Student: The target is an ArsR family transcriptional regulator from Streptomyces: MPDQPPAASHRAAPVHTHPEDVPVLTALSAVADPVRIRLLRELAGSPVWTRSCGSFDVPVGKAALSHHFSVLRAAGLVEQRDEGPRRVNRLRREEFDASFPGLLDLVLRD

The starting minibinder is: GKEEREEVQRWRLKIAKWVVKNYPDHFDTVEEALELLNAKENIDDEEEYQRKMKKWSKITAKRVKKQRAKRGLKQ

Predicted complex (target, then binder):
Amino acid sequence: MPDQPPAASHRAAPVHTHPEDVPVLTALSAVADPVRIRLLRELAGSPVWTRSCGSFDVPVGKAALSHHFSVLRAAGLVEQRDEGPRRVNRLRREEFDASFPGLLDLVLRD
Amino acid sequence: GKEEREEVQRWRLKIAKWVVKNYPDHFDTVEEALELLNAKENIDDEEEYQRKMKKWSKITAKRVKKQRAKRGLKQ
Repeated sequence: MPDQPPAASHRAAPVHTHPEDVPVLTALSAVADPVRIRLLRELAGSPVWTRSCGSFDVPVGKAALSHHFSVLRAAGLVEQRDEGPRRVNRLRREEFDASFPGLLDLVLRD
Repeated sequence: GKEEREEVQRWRLKIAKWVVKNYPDHFDTVEEALELLNAKENIDDEEEYQRKMKKWSKITAKRVKKQRAKRGLKQ
């Protein structure tokens, strides 16, 4: 049982919002932040489920990073999964693009 | 840096234009959408940010209801 969840930071299991249920205001707020744009670009450049929360090159502390991921989960942009002591991430690109066509591409393209 | 902030502001303008085009019931103008998008930059206090988001959410919900009534979306 060494891989039991609360090794993850601020909460037991991550809570996610399905992209179909995400208000547009939530989606806009999520993609309009410079730290979250960097997180999204790094995720887009990596295979799914390969990036842990501690692996990102962003200039913020642990509490701020946890907040950013909670915003991304609430916006339907990121799915998180606990793999033992690690929390790994998937960009929910197809699901998000179905609900907000073209929005994510505005920040992922150049 | 200054160049990164200018890049982010360009993307926020693109996002604001996108939402006005795709969600005309939610926002009247690009400037209004930009105000929302820029609010995070000026608000360090999470509670104040959440209050502002709740206020904007109420405004947009009222606007959407008004626009649907005008279009007769009871169909």

Tutor: Every structure and outcome we discuss is a computed prediction, not a measurement.

Student: How does Phe27His, in a loop of the binder, fare?

Tutor: It ranks worse than the start. Phe27 rests against the target's Leu25 and Leu28, and the smaller, more polar histidine probably suits those leucines less well. This candidate cannot be placed reliably on the target, so its contacts are unknown.

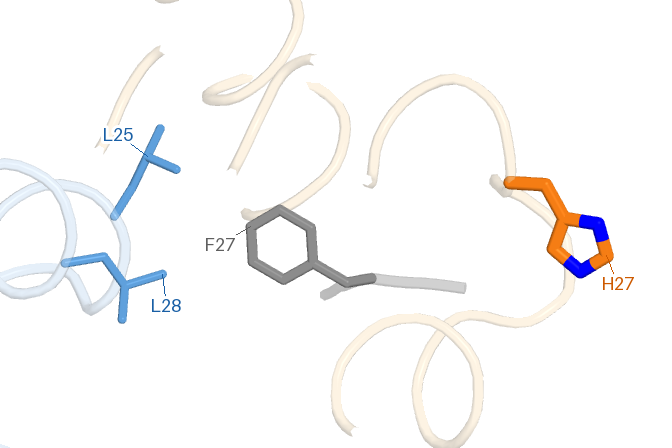
Phe27His overlaid on the earlier pose, with the old side chain gray, the new one orange, and target Leu25 and Leu28 blue. Only one of the repeated predictions is pictured each time, with dashes for its possible hydrogen bonds; the description keeps to bonds found in a majority of the models.

Student: What about Glu7Ala, in the binder's first helix?

Tutor: It is predicted to be harmless. Glu7 only grazes the target's Arg41 and alanine makes no lasting contact, so there seems little to lose. A tie leaves the start as the running best.

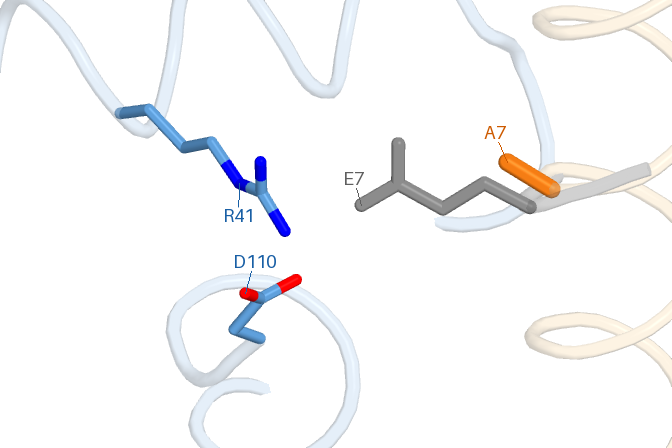
Glu7Ala with target Arg41 and Asp110.

Student: And Tyr23Trp/Ser57Phe, in a loop and the third helix?

Tutor: The pair is predicted to be harmful. Trp23 keeps tyrosine's contact with target Val24 but loses Phe100, while Phe57 covers target Val24 and Leu25, where serine only brushed the latter. Some contacts appear elsewhere, but binder Phe27 and Leu37 both leave target Leu28. The added bulk may disturb the fit, though neither mutation can be blamed alone.

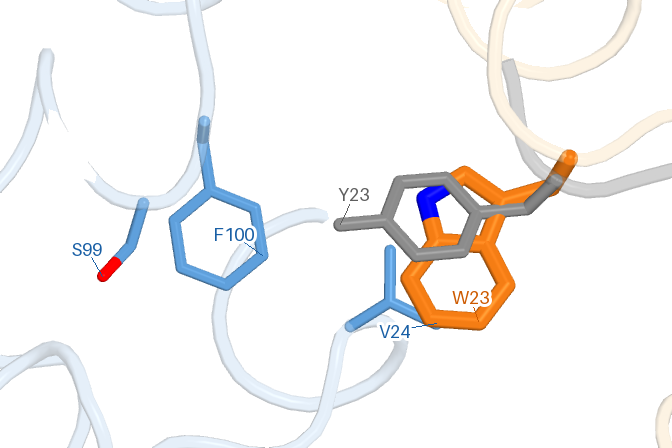
Tyr23Trp with target Val24, Ser99 and Phe100.

Student: What does Lys14Arg/Leu37Val do, in the first and second helices?

Tutor: It ranks about level with the running best. Position 14 exchanges contact with target Leu106 for a salt bridge to Asp110. Leu37 lay against target Leu28 and Ala32, whereas the shorter valine hardly reaches Ala32. A gain and a loss may cancel.

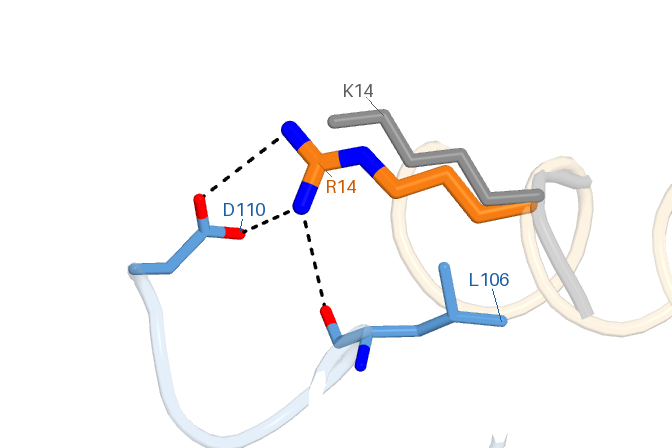
Lys14Arg with target Leu106 and Asp110.

Student: How about Ile15Thr, in the first helix?

Tutor: That candidate ranks worse. Isoleucine nestles among the target's Val31, Ala32, Leu103 and Val107, while threonine only skims Leu28, Leu103 and Leu106. A smaller side chain bearing a hydroxyl probably fills this nonpolar patch poorly.

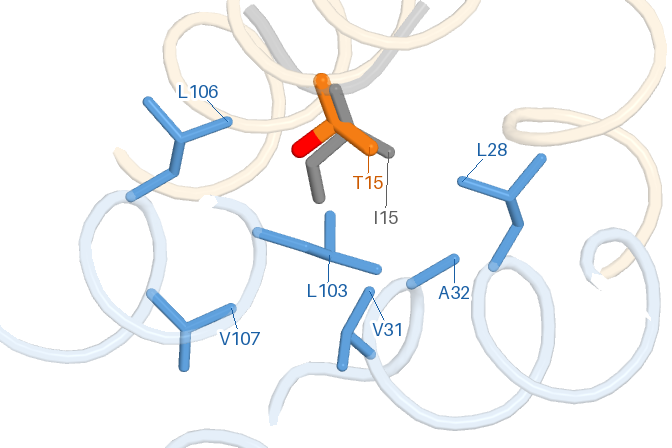
Ile15Thr with target Leu28, Val31, Ala32, Leu103, Leu106 and Val107.

Student: What happens with Tyr23Leu?

Tutor: The ranking hardly moves. Leucine still meets target Val24 but not Phe100, and binder Trp18 loses target Leu28. The tyrosine ring therefore looks dispensable, and losing Phe100 is unlikely by itself to explain the result for Tyr23Trp/Ser57Phe.

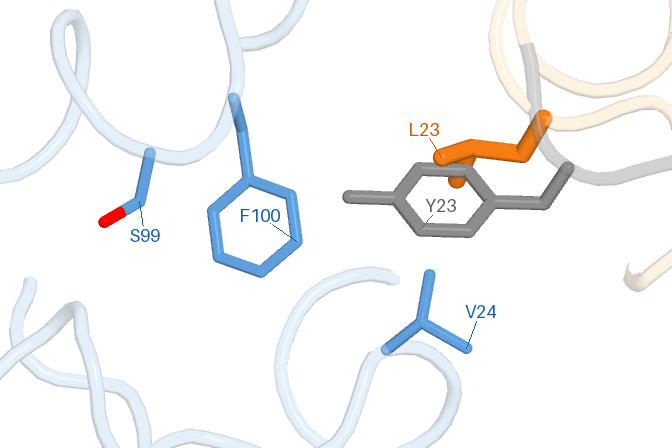
Tyr23Leu with target Val24, Ser99 and Phe100.

Student: And Glu41Gln, in the loop after the second helix?

Tutor: Removing that charge is predicted to be harmless. Neither side chain engages the target consistently, which may be why. Binder Leu37 loses target Ala32 at no apparent cost.

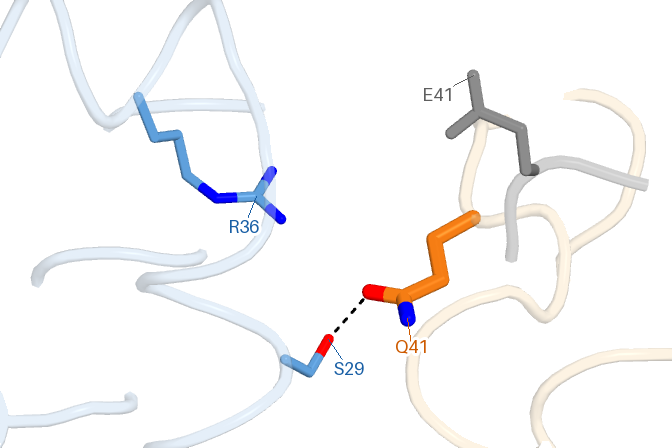
Glu41Gln with target Ser29 and Arg36, the earlier binder overlaid on the new pose.

Student: What about His26Leu, back in the earlier loop?

Tutor: It ranks about the same. Histidine leans on target Val24, while leucine makes only glancing contact. Binder Tyr23 also loses target Phe100, and binder Phe27 loses target Leu28, so this loop seems to tolerate some loosening.

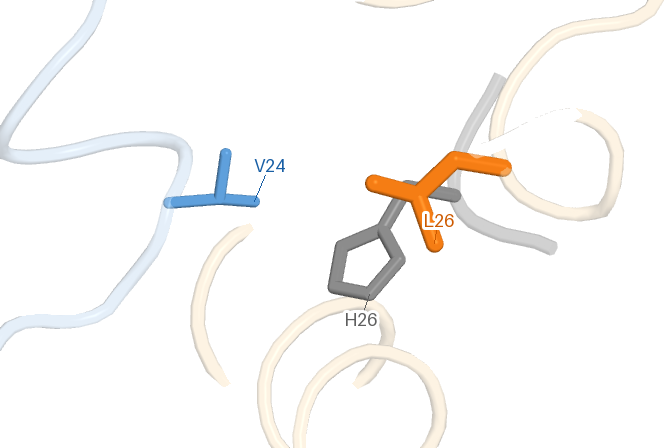
His26Leu with target Val24.

Student: How does Tyr23Arg/Glu46Asn compare?

Tutor: This pair is predicted to be harmless. Arg23 keeps target Val24, presumably through its hydrocarbon stem, and trades Phe100 for a hydrogen bond to the target's Ser99 backbone. In the third helix, Asn46 gives up only a faint contact with target His67.

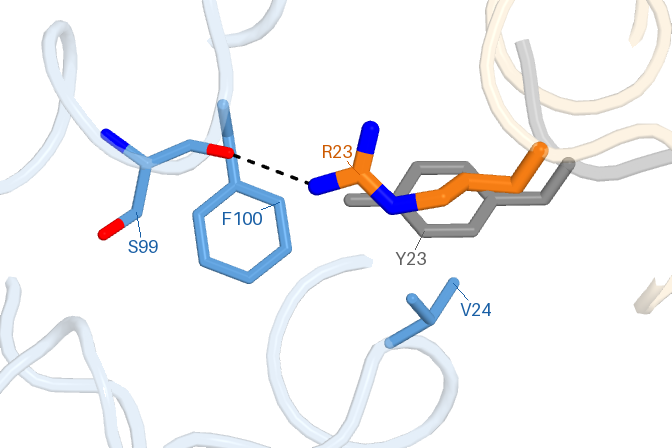
Tyr23Arg with target Val24, Ser99 and Phe100.

Student: And Lys14Trp?

Tutor: It ties with the running best. Tryptophan retains lysine's contact with target Leu106 and adds Arg109, while binder Lys40 gains a salt bridge to target Asp33. Position 14 appears to accept several long side chains, without clear benefit from the new contacts.

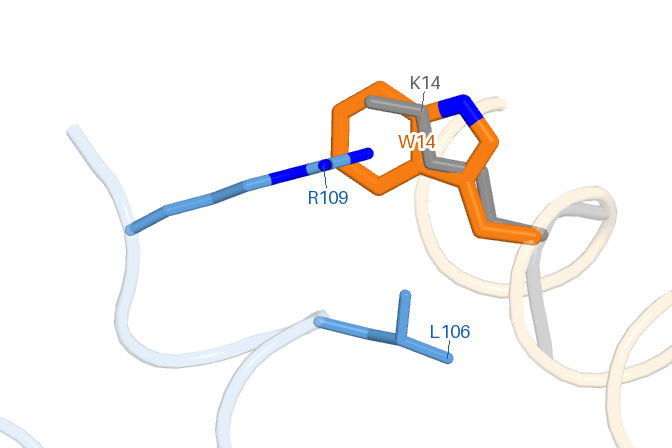
Lys14Trp with target Leu106 and Arg109.

Student: What comes of Val19Met/Leu36Val, in the first and second helices?

Tutor: The candidate ranks worse. Val19 originally touches target Leu28, and Leu36 touches target Leu25. Methionine might crowd the first site or valine fall short at the second, but the modelled placement is too uncertain to tell, and neither mutation is tried alone.

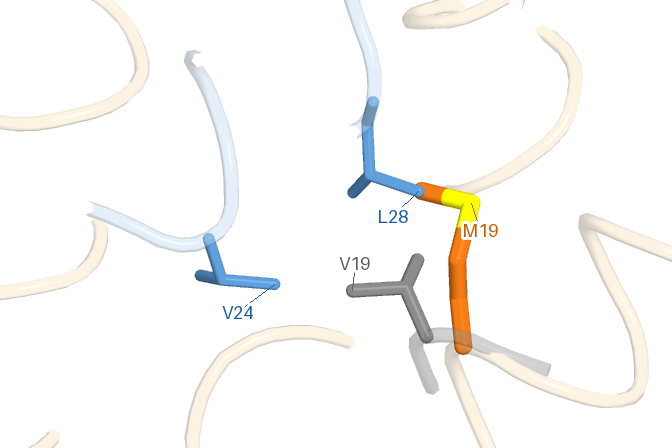
Val19Met with target Val24 and Leu28.

Student: What about Val8Met, early in the first helix?

Tutor: It is predicted to be harmless, so the start remains the running best. Valine meets target Pro34, and methionine spreads to Ala32, Asp33 and Ile37 as well. The contacts don't explain why that wider reach earns nothing.

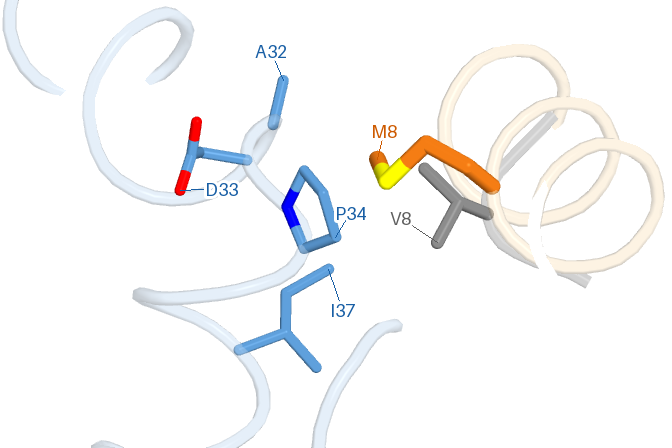
Val8Met with target Ala32, Asp33, Pro34 and Ile37.

Student: And Trp11Ile, one turn along?

Tutor: That mutation is predicted to be helpful, and the candidate becomes the running best. Tryptophan lay against the target's charged Arg109 and Asp110. Isoleucine instead meets the target's Ile37 and Val107, and binder Val8 now reaches that Ile37 too. A compact hydrocarbon side chain among nonpolar partners is plausibly the better match.

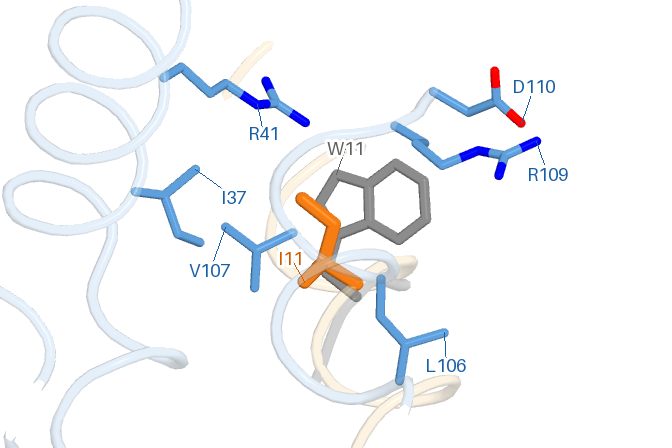
Trp11Ile with target Ile37, Val107, Arg109 and Asp110.

Student: With Ile11 in place, what does Leu36Phe/Glu41Gly do?

Tutor: It ranks far better, and both mutations are carried forward. Phe36 spans target Leu25 and Leu28, where leucine reached only Leu25. Gly41, like the glutamate, has no persistent partner, but target His67 gains hydrogen bonds from the binder's Ile43 backbone and Glu46, plus contact with Tyr49. Binder Trp56 loses target Leu25. The ring may cover the leucines better while glycine lets the loop settle, but their contributions cannot be separated.

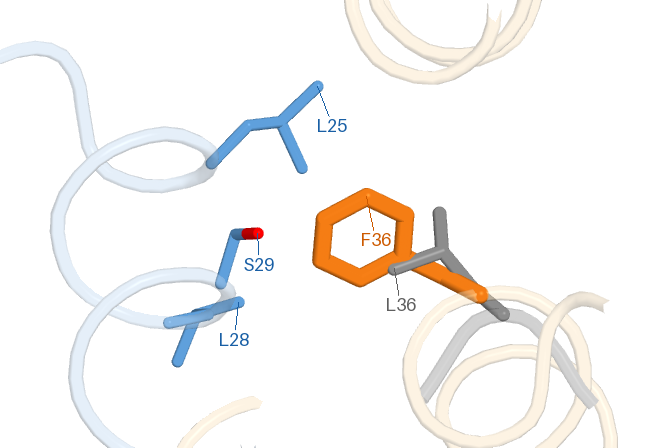
Leu36Phe with target Leu25, Leu28 and Ser29.

Student: How does Ile15Tyr fare on that background?

Tutor: It ranks far worse. Tyrosine keeps isoleucine's contacts with target Val31, Ala32 and Leu103, adding Leu106 and a hydrogen bond to the Val31 backbone. Binder Trp18 loses target Leu28, but that also happens harmlessly with Tyr23Leu. More likely, the large ring and its hydroxyl fit this site badly.

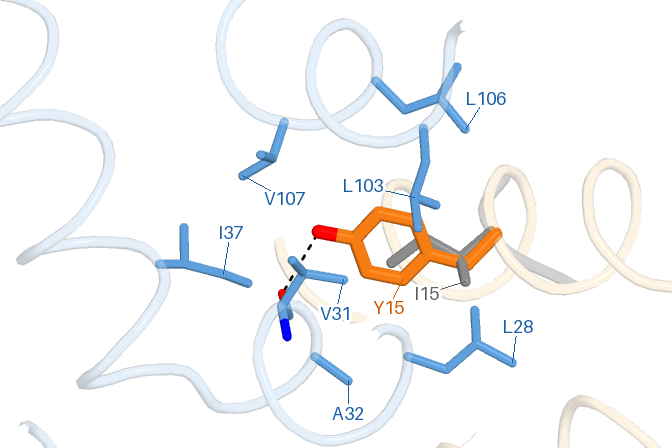
Ile15Tyr with target Leu28, Val31, Ala32, Leu103 and Leu106.

Student: And Ile15Met?

Tutor: Methionine is predicted to be harmful. It holds target Val31, Ala32 and Leu103 and adds Leu28, so the contacts alone don't account for the drop. Together with threonine and tyrosine, it suggests that the site prefers isoleucine's combination of size, branching and nonpolar character.

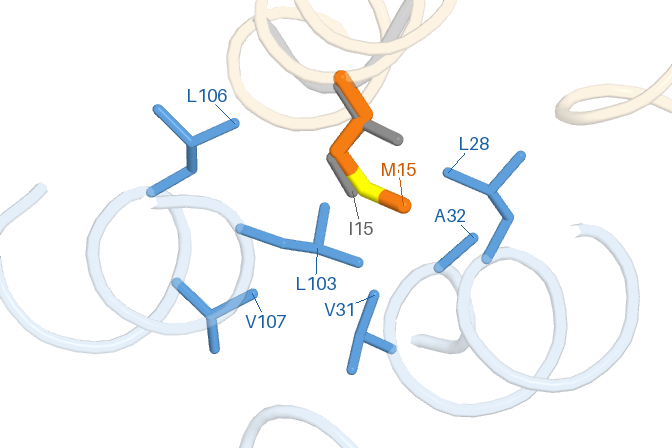
Ile15Met with target Leu28, Val31, Ala32 and Leu103.

Student: What about Lys40Leu, in the second helix?

Tutor: This candidate ranks better and takes over as the running best. Lysine had no stable partner in the preceding design, whereas leucine sits against target Ser29. Binder Leu37 regains target Ala32, and binder Asn42 meets target Pro34 and hydrogen bonds through its backbone to Asp33, although binder Met53 loses target Ser29. An uncharged side chain may let the helix and following loop lie more snugly.

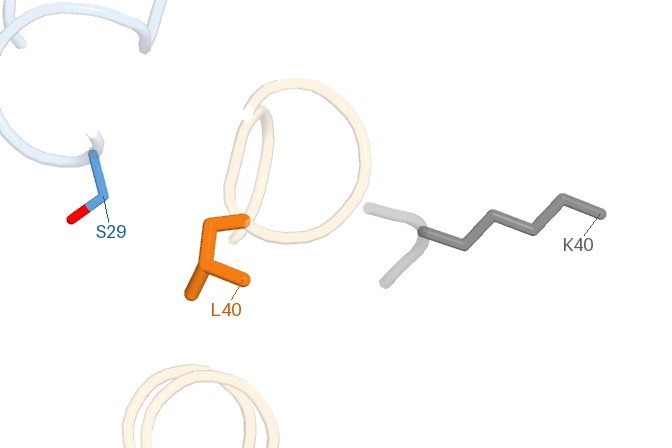
Lys40Leu with target Ser29, the earlier binder overlaid on the new pose.

Student: And Glu7Lys/Met53His, in the first and third helices?

Tutor: The pair ranks about the same and is not kept. Glu7 by now forms a salt bridge with target Arg41, while lysine puts a like charge there but pairs with target Asp110. Position 53 swaps contact with target Leu25 for contact and a hydrogen bond with Thr26. These exchanges may roughly balance.

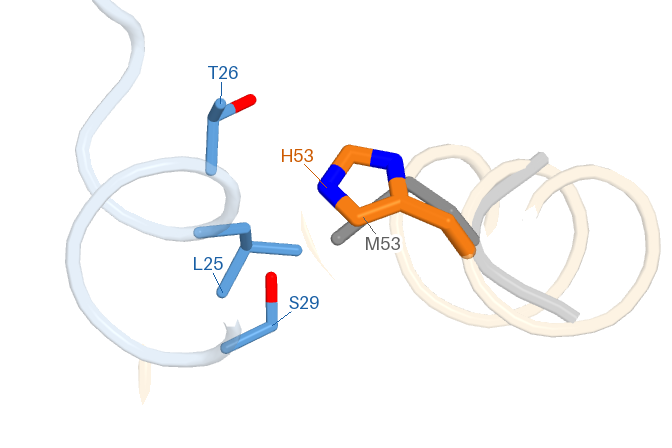
Met53His with target Leu25, Thr26 and Ser29.

Student: Which candidate is best overall?

Tutor: The one carrying Trp11Ile/Leu36Phe/Lys40Leu/Glu41Gly. It ranks far better than the start, and its interface is predicted with confidence. Its sequence is: GKEEREEVQRIRLKIAKWVVKNYPDHFDTVEEALEFLNALGNIDDEEEYQRKMKKWSKITAKRVKKQRAKRGLKQ

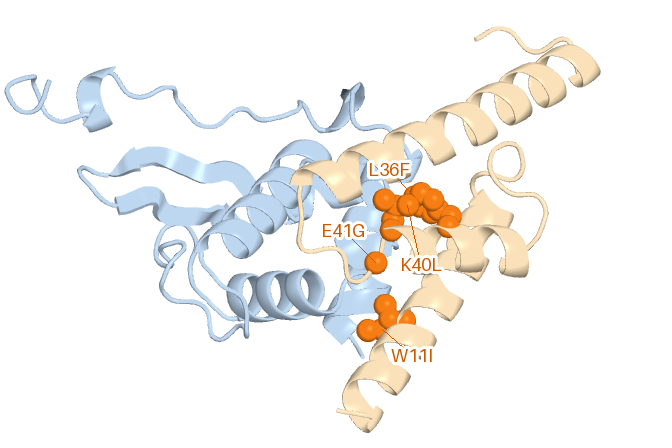
The final complex, with the target pale blue, the binder pale orange and the side chains that differ from the start as orange spheres.

Student: So what does this target want from a binder?

Tutor: The predictions favor well-fitted nonpolar side chains along the binder's first two helices. Isoleucine suits position 11, beside target Ile37, and position 15, against target Val31, Ala32 and Leu103. Binder Trp18, never varied, spans target Leu28, Phe100, Leu103 and Leu106. Binder Val19, Phe27, Phe36 and Leu37 cover the patch around target Leu25 and Leu28, with Phe36 favored in combination with Gly41. Leucine is preferred to lysine at position 40.

Polar contacts surround that core in the model. Binder Glu4 and Glu7 pair with target Arg38 and Arg41, and the binder's stretch from Asn42 to Tyr49 hydrogen bonds to target Ser29, Asp33, His67 and His68. Binder positions 7, 8, 14, 23 and 26 tolerate some variety.

The predictions argue against replacing binder Ile15 with threonine, methionine or especially tyrosine, against histidine at 27, and against the pairs Val19Met/Leu36Val and Tyr23Trp/Ser57Phe. They favor matching each site's shape and chemistry over simply touching more of the target.